# Mutating an antibody Fv against a Bradyrhizobium head-tail adaptor protein

The target is the head-tail adaptor protein from Bradyrhizobium: MSAKVRRVATVNSGRGLRWPSKQPAEVLDFAIDWTARLEGDAIASSAFVVPPGVTAASSSRSARETVVWLAGGVDRGSYLVVNRITTTAGREMRQAVRIRIRARSRQ

The starting Fv, with heavy (HC) and light (LC) chains each numbered sequentially: VH: QVQLVQSGAEVKKPGSSVKVSCKASGGTYRSLISHWVRQAPGQGLEWMGIIYFKTGKTYYNQRFKGRVTITADESTSTAYMELSSLRSEDTAVYYCARVFLDDDTDPITYVWGQGTLVTVSS VL: DIVMTQTPLSLSVTPGQPASISCRSSQSLLTIAGANLLHWYLQKPGQSPQLLIYEASNRASGVPDRFSGSGSGTDFTLKISRVEAEDVGVYYCMQNRNDPYTFGQGTKLEIK

Nothing here has been measured; all structures and outcomes are computed predictions.

## Variant 1

What is the verdict on HC Leu32 to Gln, HC Ile108 to Asn and LC Ala33 to Tyr?

Result: Very unfavourable; predicted binding drops sharply. In the starting baseline, HC Leu32 rests against target Asp41, Ala42 and Thr88, HC Ile108 grazes target Thr88, and LC Ala33 meets target Ser46 and Ile85. The variant cannot be placed reliably. Lost hydrophobic packing or crowding by tyrosine could be responsible, but the effects cannot be separated.

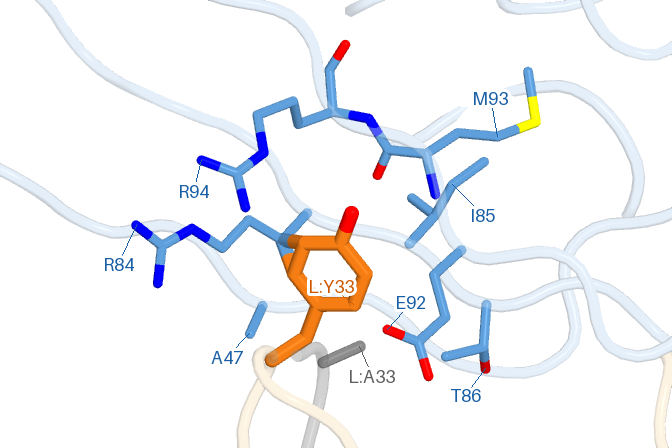
LC Ala33 (gray) to Tyr (orange), with target Arg84, Ile85, Thr86 and Glu92 among the residues in blue. Dashes in these pictures mark polar contacts in a single prediction; the text counts only contacts that most of the models share.

## Variant 2

Should I worry that HC Ile33 to Pro, HC Asp103 to Glu and LC Ile32 to Phe might wreck binding?

Result: No, they are predicted to enhance it. HC Pro33 keeps isoleucine's contact with target Ala89 and trades Thr88 for Asp41. HC Asp103 has no steady partner, whereas the longer glutamate takes over a salt bridge to target Arg64 from HC Asp104. LC Phe32 preserves the packing against target Arg84 and Glu92 and the backbone hydrogen bond to Glu92. The mutations share the credit, and all three enter the baseline.

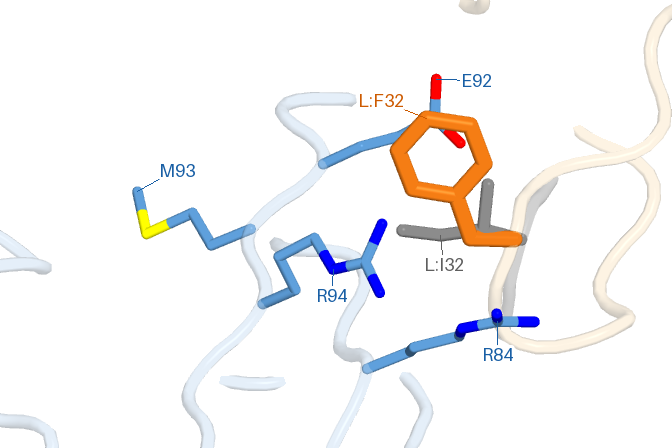
LC Ile32 to Phe, with target Arg84, Glu92, Met93 and Arg94.

## Variant 3

How is binding affected by LC Asp99 to Asn?

Result: Very negatively, the prediction says. In the baseline, this CDR-L3 aspartate forms a salt bridge with target Arg91. Asparagine is similar in shape but neutral, and no dependable pose emerges, which suggests the charge helps.

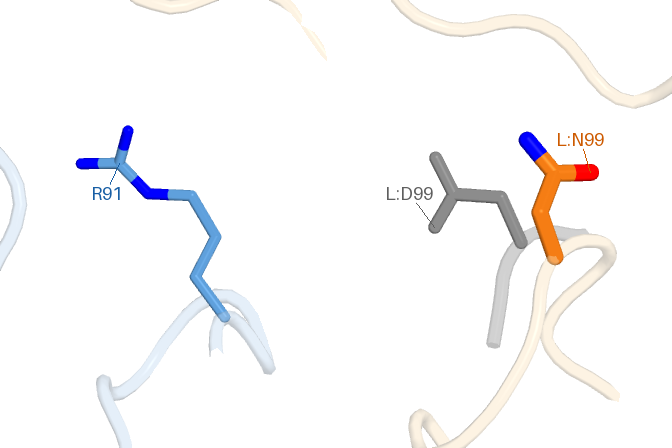
LC Asp99 to Asn, with target Arg91.

## Variant 4

What verdict does HC Ile108 to Phe get?

Result: Very unfavourable; modelled binding falls steeply. The CDR-H3 isoleucine sits against target Thr88, and phenylalanine also reaches Ala42 and Ala44. HC Asp106 gains a salt bridge to target Arg61, but HC Pro33 and Ile50 lose target Ala89. The ring may win its extra contacts by shifting the fit elsewhere.

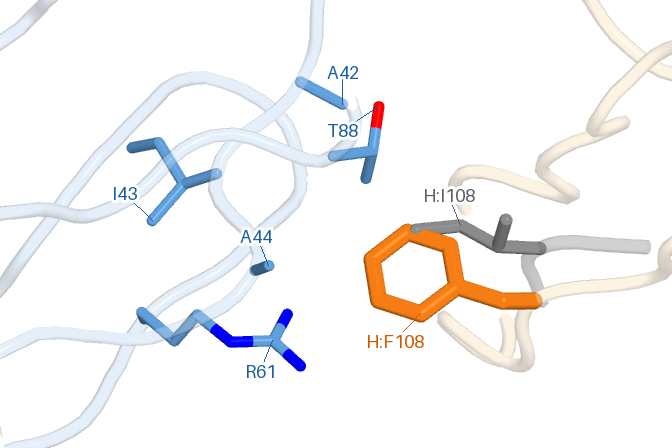
HC Ile108 to Phe, with target Ala42, Ala44, Arg61 and Thr88.

## Variant 5

I'm worried HC Ser31 to Gly might hurt binding. Should I be?

Result: Yes, binding is predicted to worsen greatly. The serine only brushes target Gly40, yet with glycine the pose becomes uncertain. So light a contact does not explain this; added flexibility in CDR-H1 is one possibility.

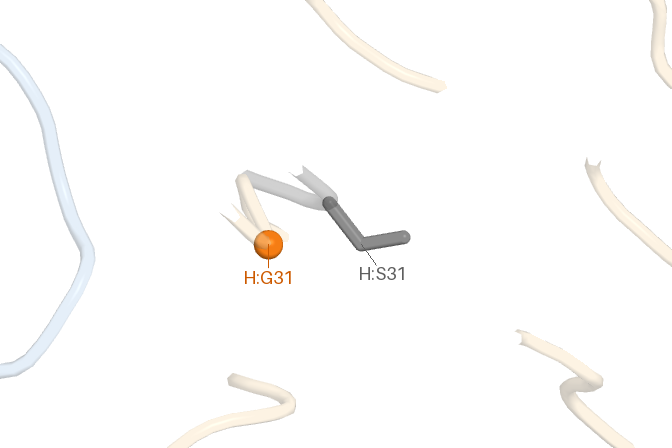
HC Ser31 to Gly, with no target residue close enough to draw.

## Variant 6

How does binding respond to combining HC Ser31 to Gly, HC Phe100 to Leu and LC Asp99 to Asn?

Result: Negatively, in the prediction. HC Gly31 still skims target Gly40, HC position 100 has no steady contact either way, and LC Asn99 gives up the bridge to target Arg91. HC Leu32 loses target Asp41 and Ala42, while HC Tyr52 and Leu101 gain packing. The setback is milder than with HC Gly31 or LC Asn99 alone, so neither always prevents docking.

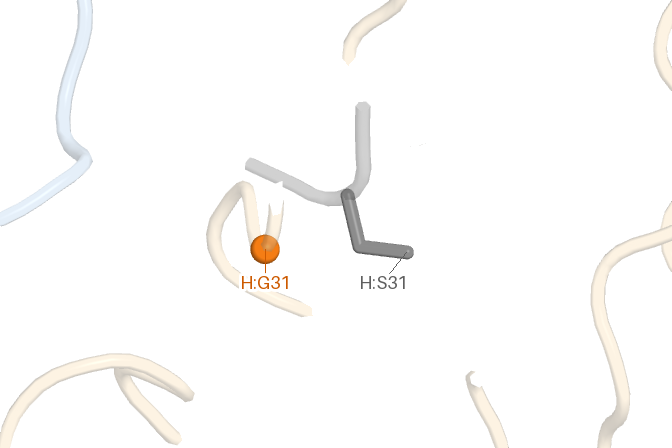
HC Ser31 to Gly, with no target residue within drawing range.

## Variant 7

How would you judge HC Phe100 to Leu alone?

Result: Unfavourable; computed binding goes down. Neither side chain steadily touches the target, so the effect is probably indirect, perhaps through the shape of CDR-H3. HC Pro33 and Ile50 lose target Ala89, although HC Val99 gains target Thr88 and LC Phe32 gains target Met93.

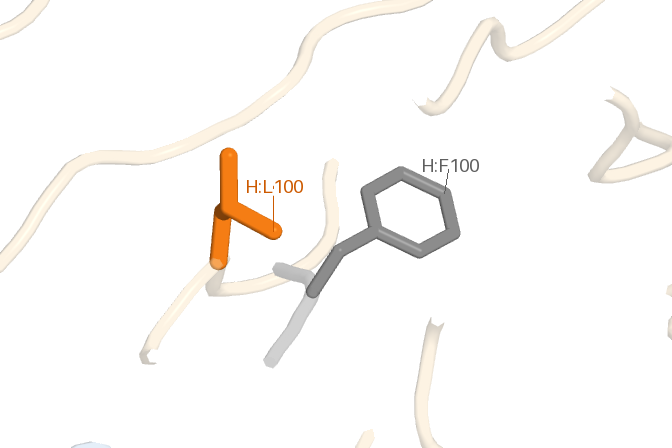
HC Phe100 to Leu, with no target residue near enough to show.

## Variant 8

Is there reason to fear HC Ile108 to Pro?

Result: Yes, binding is expected to be far worse. Isoleucine leans on target Thr88, whereas proline yields no trustworthy complex. Its shorter reach and constrained backbone may suit this part of CDR-H3 poorly.

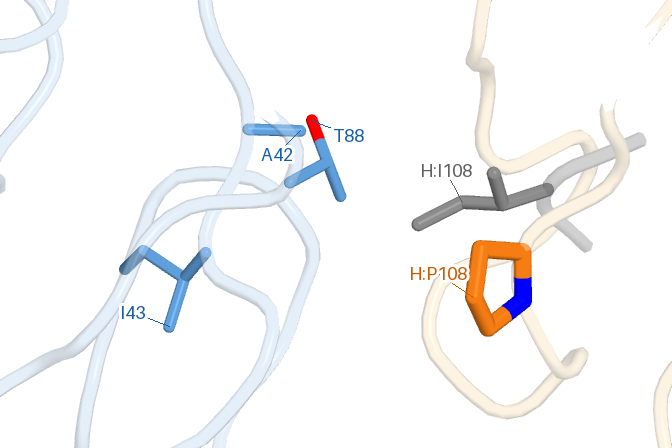
HC Ile108 to Pro, with target Ala42, Ile43 and Thr88.

## Variant 9

How does LC Tyr101 to Met affect binding?

Result: Very negatively, as modelled. This CDR-L3 tyrosine hydrogen-bonds to the backbone of target Ala89. Methionine has neither the hydroxyl nor the rigid ring that positions it, which may be why the variant finds no convincing pose.

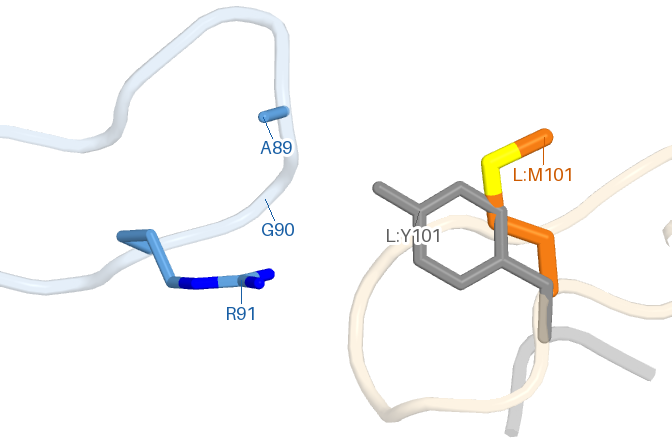
LC Tyr101 to Met, with target Ala89, Gly90 and Arg91.

## Variant 10

What is the verdict on HC Lys57 to Asn?

Result: Very unfavourable; predicted binding plunges. The CDR-H2 lysine forms a salt bridge with target Glu39. With the short, neutral asparagine, docking is unreliable, suggesting that reach and positive charge matter here.

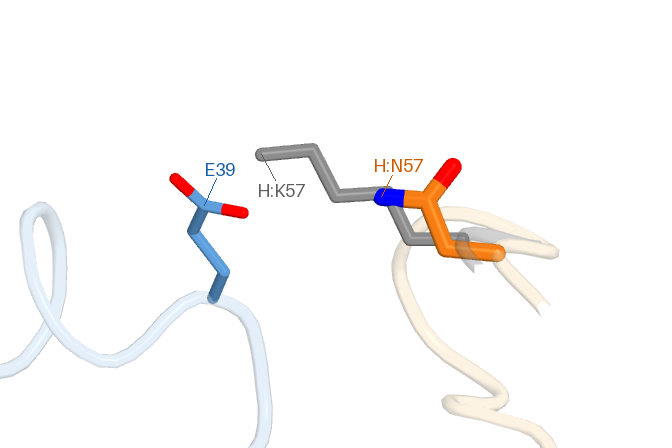
HC Lys57 to Asn, with target Glu39.

## Variant 11

Should LC Asp99 to Leu worry me?

Result: Yes, binding is predicted to suffer badly. Leucine cannot replace aspartate's salt bridge to target Arg91, and the pose is left in doubt. Polar and hydrophobic substitutes both fare poorly, pointing to a preference for negative charge.

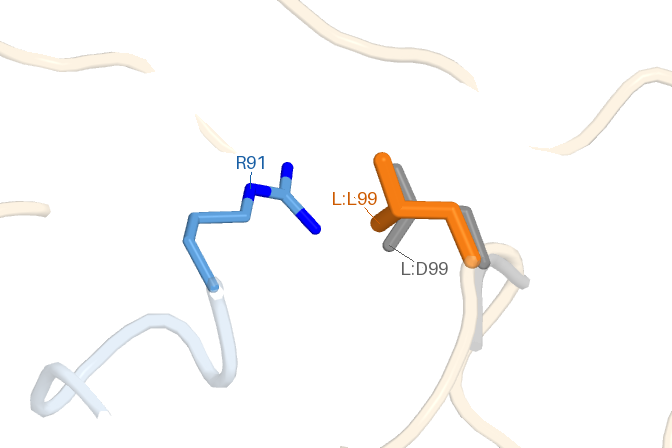
LC Asp99 to Leu, laid onto the earlier design's pose, with target Arg91.

## Variant 12

How is binding affected by HC Tyr52 to Leu?

Result: Negatively, by prediction. Both side chains touch target Glu39 from CDR-H2, but only tyrosine hydrogen-bonds to target Arg91. HC Leu32 also loses target Asp41 and Ala42, and HC Pro33 loses target Ala89. New CDR-H3 contacts apparently fail to compensate.

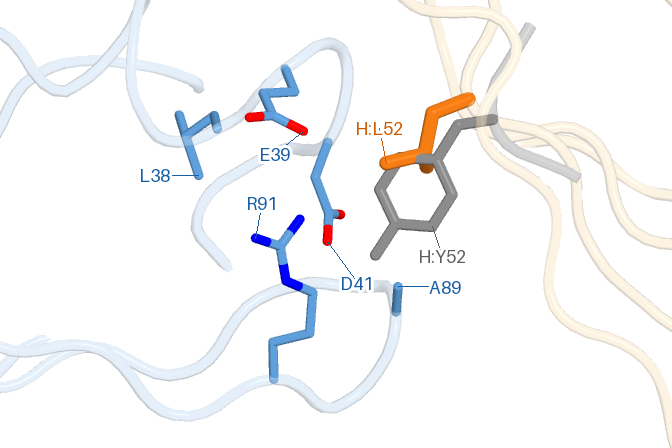
HC Tyr52 to Leu, with target Glu39, Asp41, Ala89 and Arg91.

## Variant 13

What verdict would you give HC Ser31 to Arg, LC Asp99 to Ser and LC Tyr101 to Trp?

Result: Very unfavourable; expected binding is much weaker. The original residues meet target Gly40 (faintly), Arg91 and the Ala89 backbone, respectively, and the variant has no reliable placement. Removing both a carboxylate and tyrosine's hydroxyl from CDR-L3 is a plausible cause, though no single mutation can be blamed.

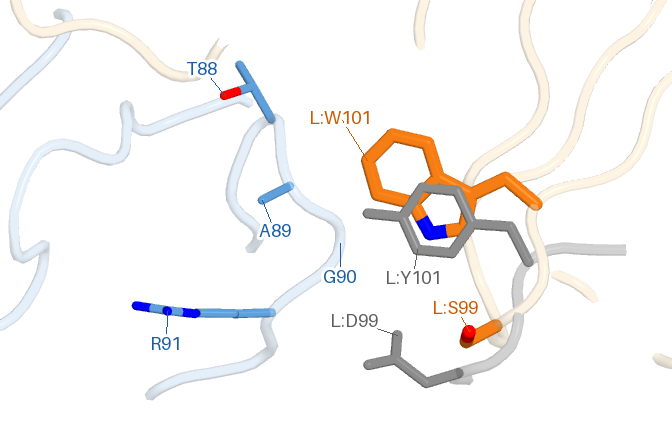
LC Tyr101 to Trp and LC Asp99 to Ser, with target Thr88, Ala89, Gly90 and Arg91.

## Variant 14

I'm worried HC Pro107 to Asn might wreck binding. Should I be?

Result: No, binding is predicted to improve. Neither residue steadily touches the target, and the other contacts offer no explanation. Removing proline might let CDR-H3 relax. HC Asn107 joins the baseline.

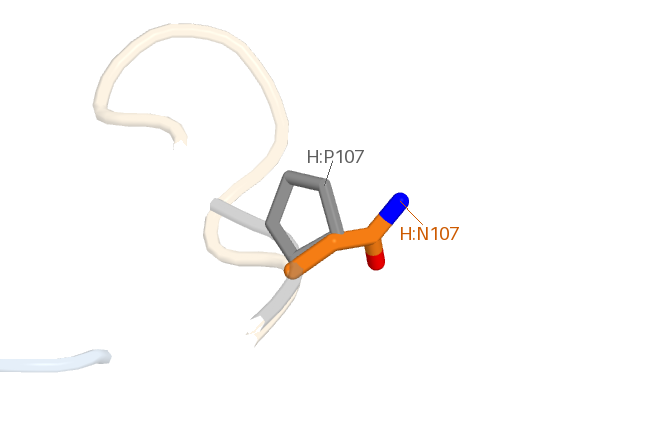
HC Pro107 to Asn, with no target residue close enough to draw.

## Variant 15

How does binding respond to HC Leu32 to Met?

Result: Very negatively, as computed. Leucine in CDR-H1 covers target Asp41 and Ala42, while methionine keeps only Ala42. HC Pro33 and Ile50 lose target Ala89 and HC Lys54 loses target Gly40, despite gains such as a hydrogen bond from HC Tyr52 to target Asp41. Leucine's branched shape seems to matter beyond its hydrophobicity.

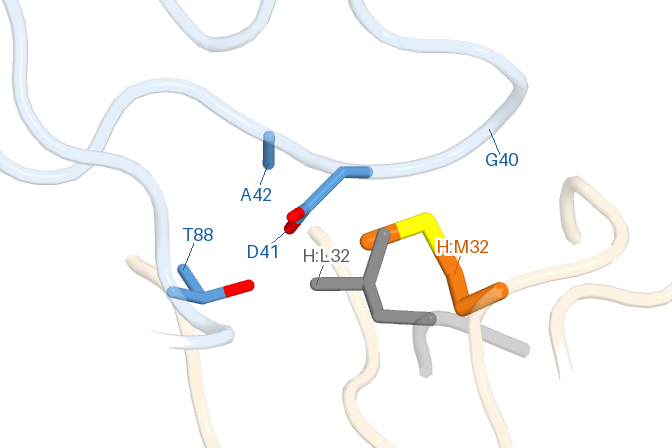
HC Leu32 to Met, with target Gly40, Asp41, Ala42 and Thr88.

## Variant 16

How would you judge LC Pro100 to Lys?

Result: Favourable; predicted binding goes up. Neither residue holds the target directly, but neighbouring LC Asn98 and Asp99 gain backbone-to-backbone hydrogen bonds with target Gly90 and Ala89, respectively. HC Tyr59 adds a hydrogen bond to target Arg91, while HC Ile50, Tyr52 and Asp106 give up some interactions. Replacing proline plausibly frees CDR-L3 to align with the target backbone. LC Lys100 enters the baseline.

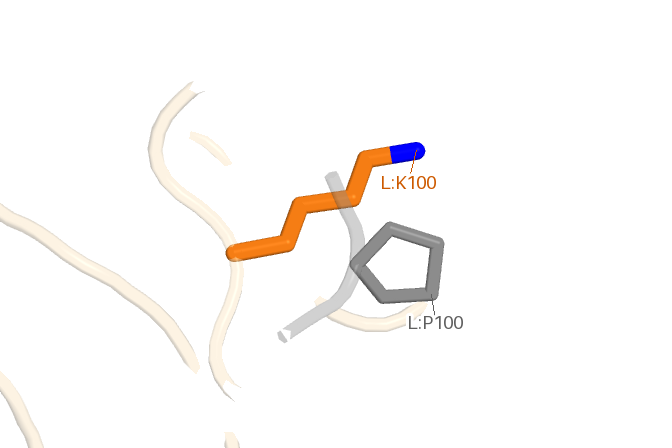
LC Pro100 to Lys, with no target residue near enough to show.

## Variant 17

Should I be concerned about HC Pro33 to Glu?

Result: Yes, binding is predicted to worsen sharply. Proline nestles against target Asp41 and Ala89, whereas glutamate leaves the complex without a credible pose. Repulsion from target Asp41 is a likely contributor.

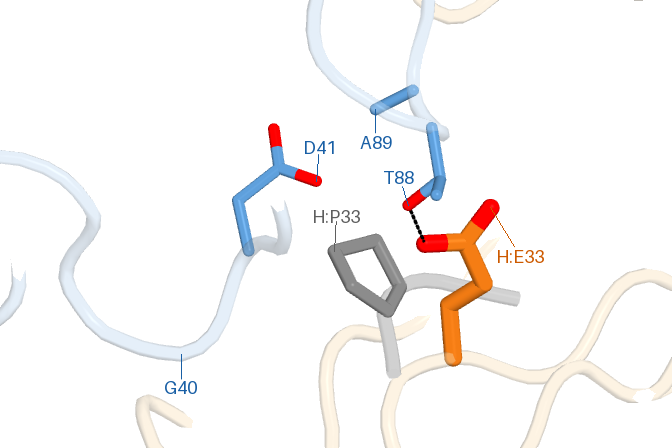
HC Pro33 to Glu, with target Gly40, Asp41, Thr88 and Ala89.

## The final design

Variant 16 is the best overall and is predicted to bind far better than the start. It carries HC Ile33 to Pro, HC Asp103 to Glu, HC Pro107 to Asn, LC Ile32 to Phe and LC Pro100 to Lys.

Its sequence: VH: QVQLVQSGAEVKKPGSSVKVSCKASGGTYRSLPSHWVRQAPGQGLEWMGIIYFKTGKTYYNQRFKGRVTITADESTSTAYMELSSLRSEDTAVYYCARVFLDEDTDNITYVWGQGTLVTVSS VL: DIVMTQTPLSLSVTPGQPASISCRSSQSLLTFAGANLLHWYLQKPGQSPQLLIYEASNRASGVPDRFSGSGSGTDFTLKISRVEAEDVGVYYCMQNRNDKYTFGQGTKLEIK

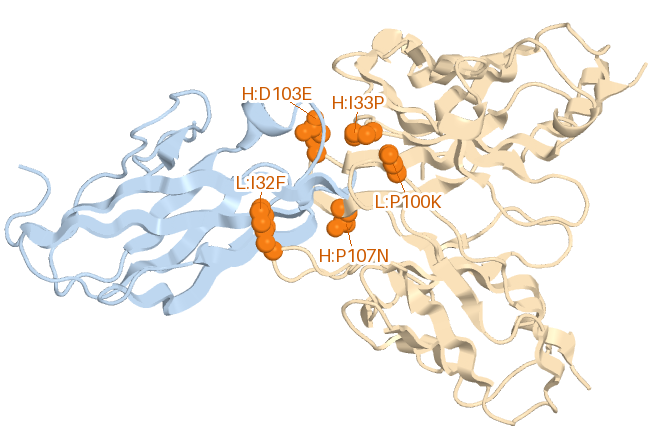
The whole final complex, with the target pale blue, the binder pale orange and side chains that differ from the start as orange spheres.

## What does this target want from a binder?

The predictions favour opposite charges facing the target's charged residues: HC Lys57 for target Glu39, HC Glu103 for target Arg64, LC Asp99 for target Arg91 and LC Arg97 for target Glu92. Single mutations support only HC Lys57 and LC Asp99 directly.

They also favour hydrogen bonds along target Thr88 to Glu92, with CDR-L3 and LC Phe32 engaging the backbone and HC Tyr52 and Tyr59 holding target Arg91. Nonpolar side chains do best when closely fitted: branched HC Leu32 on target Asp41 and Ala42, compact HC Pro33 on target Asp41 and Ala89, and HC Ile108 on target Thr88.

Among positions without steady contacts in the final design, the predictions favour HC Asn107 and LC Lys100 over proline, and keeping HC Ser31, HC Phe100 and LC Tyr101. They argue against neutralising the salt bridges, placing an acid beside target Asp41, swapping the tested tyrosines for nonpolar residues, or reshaping HC Leu32 and Ile108, even when a larger side chain touches more of the target.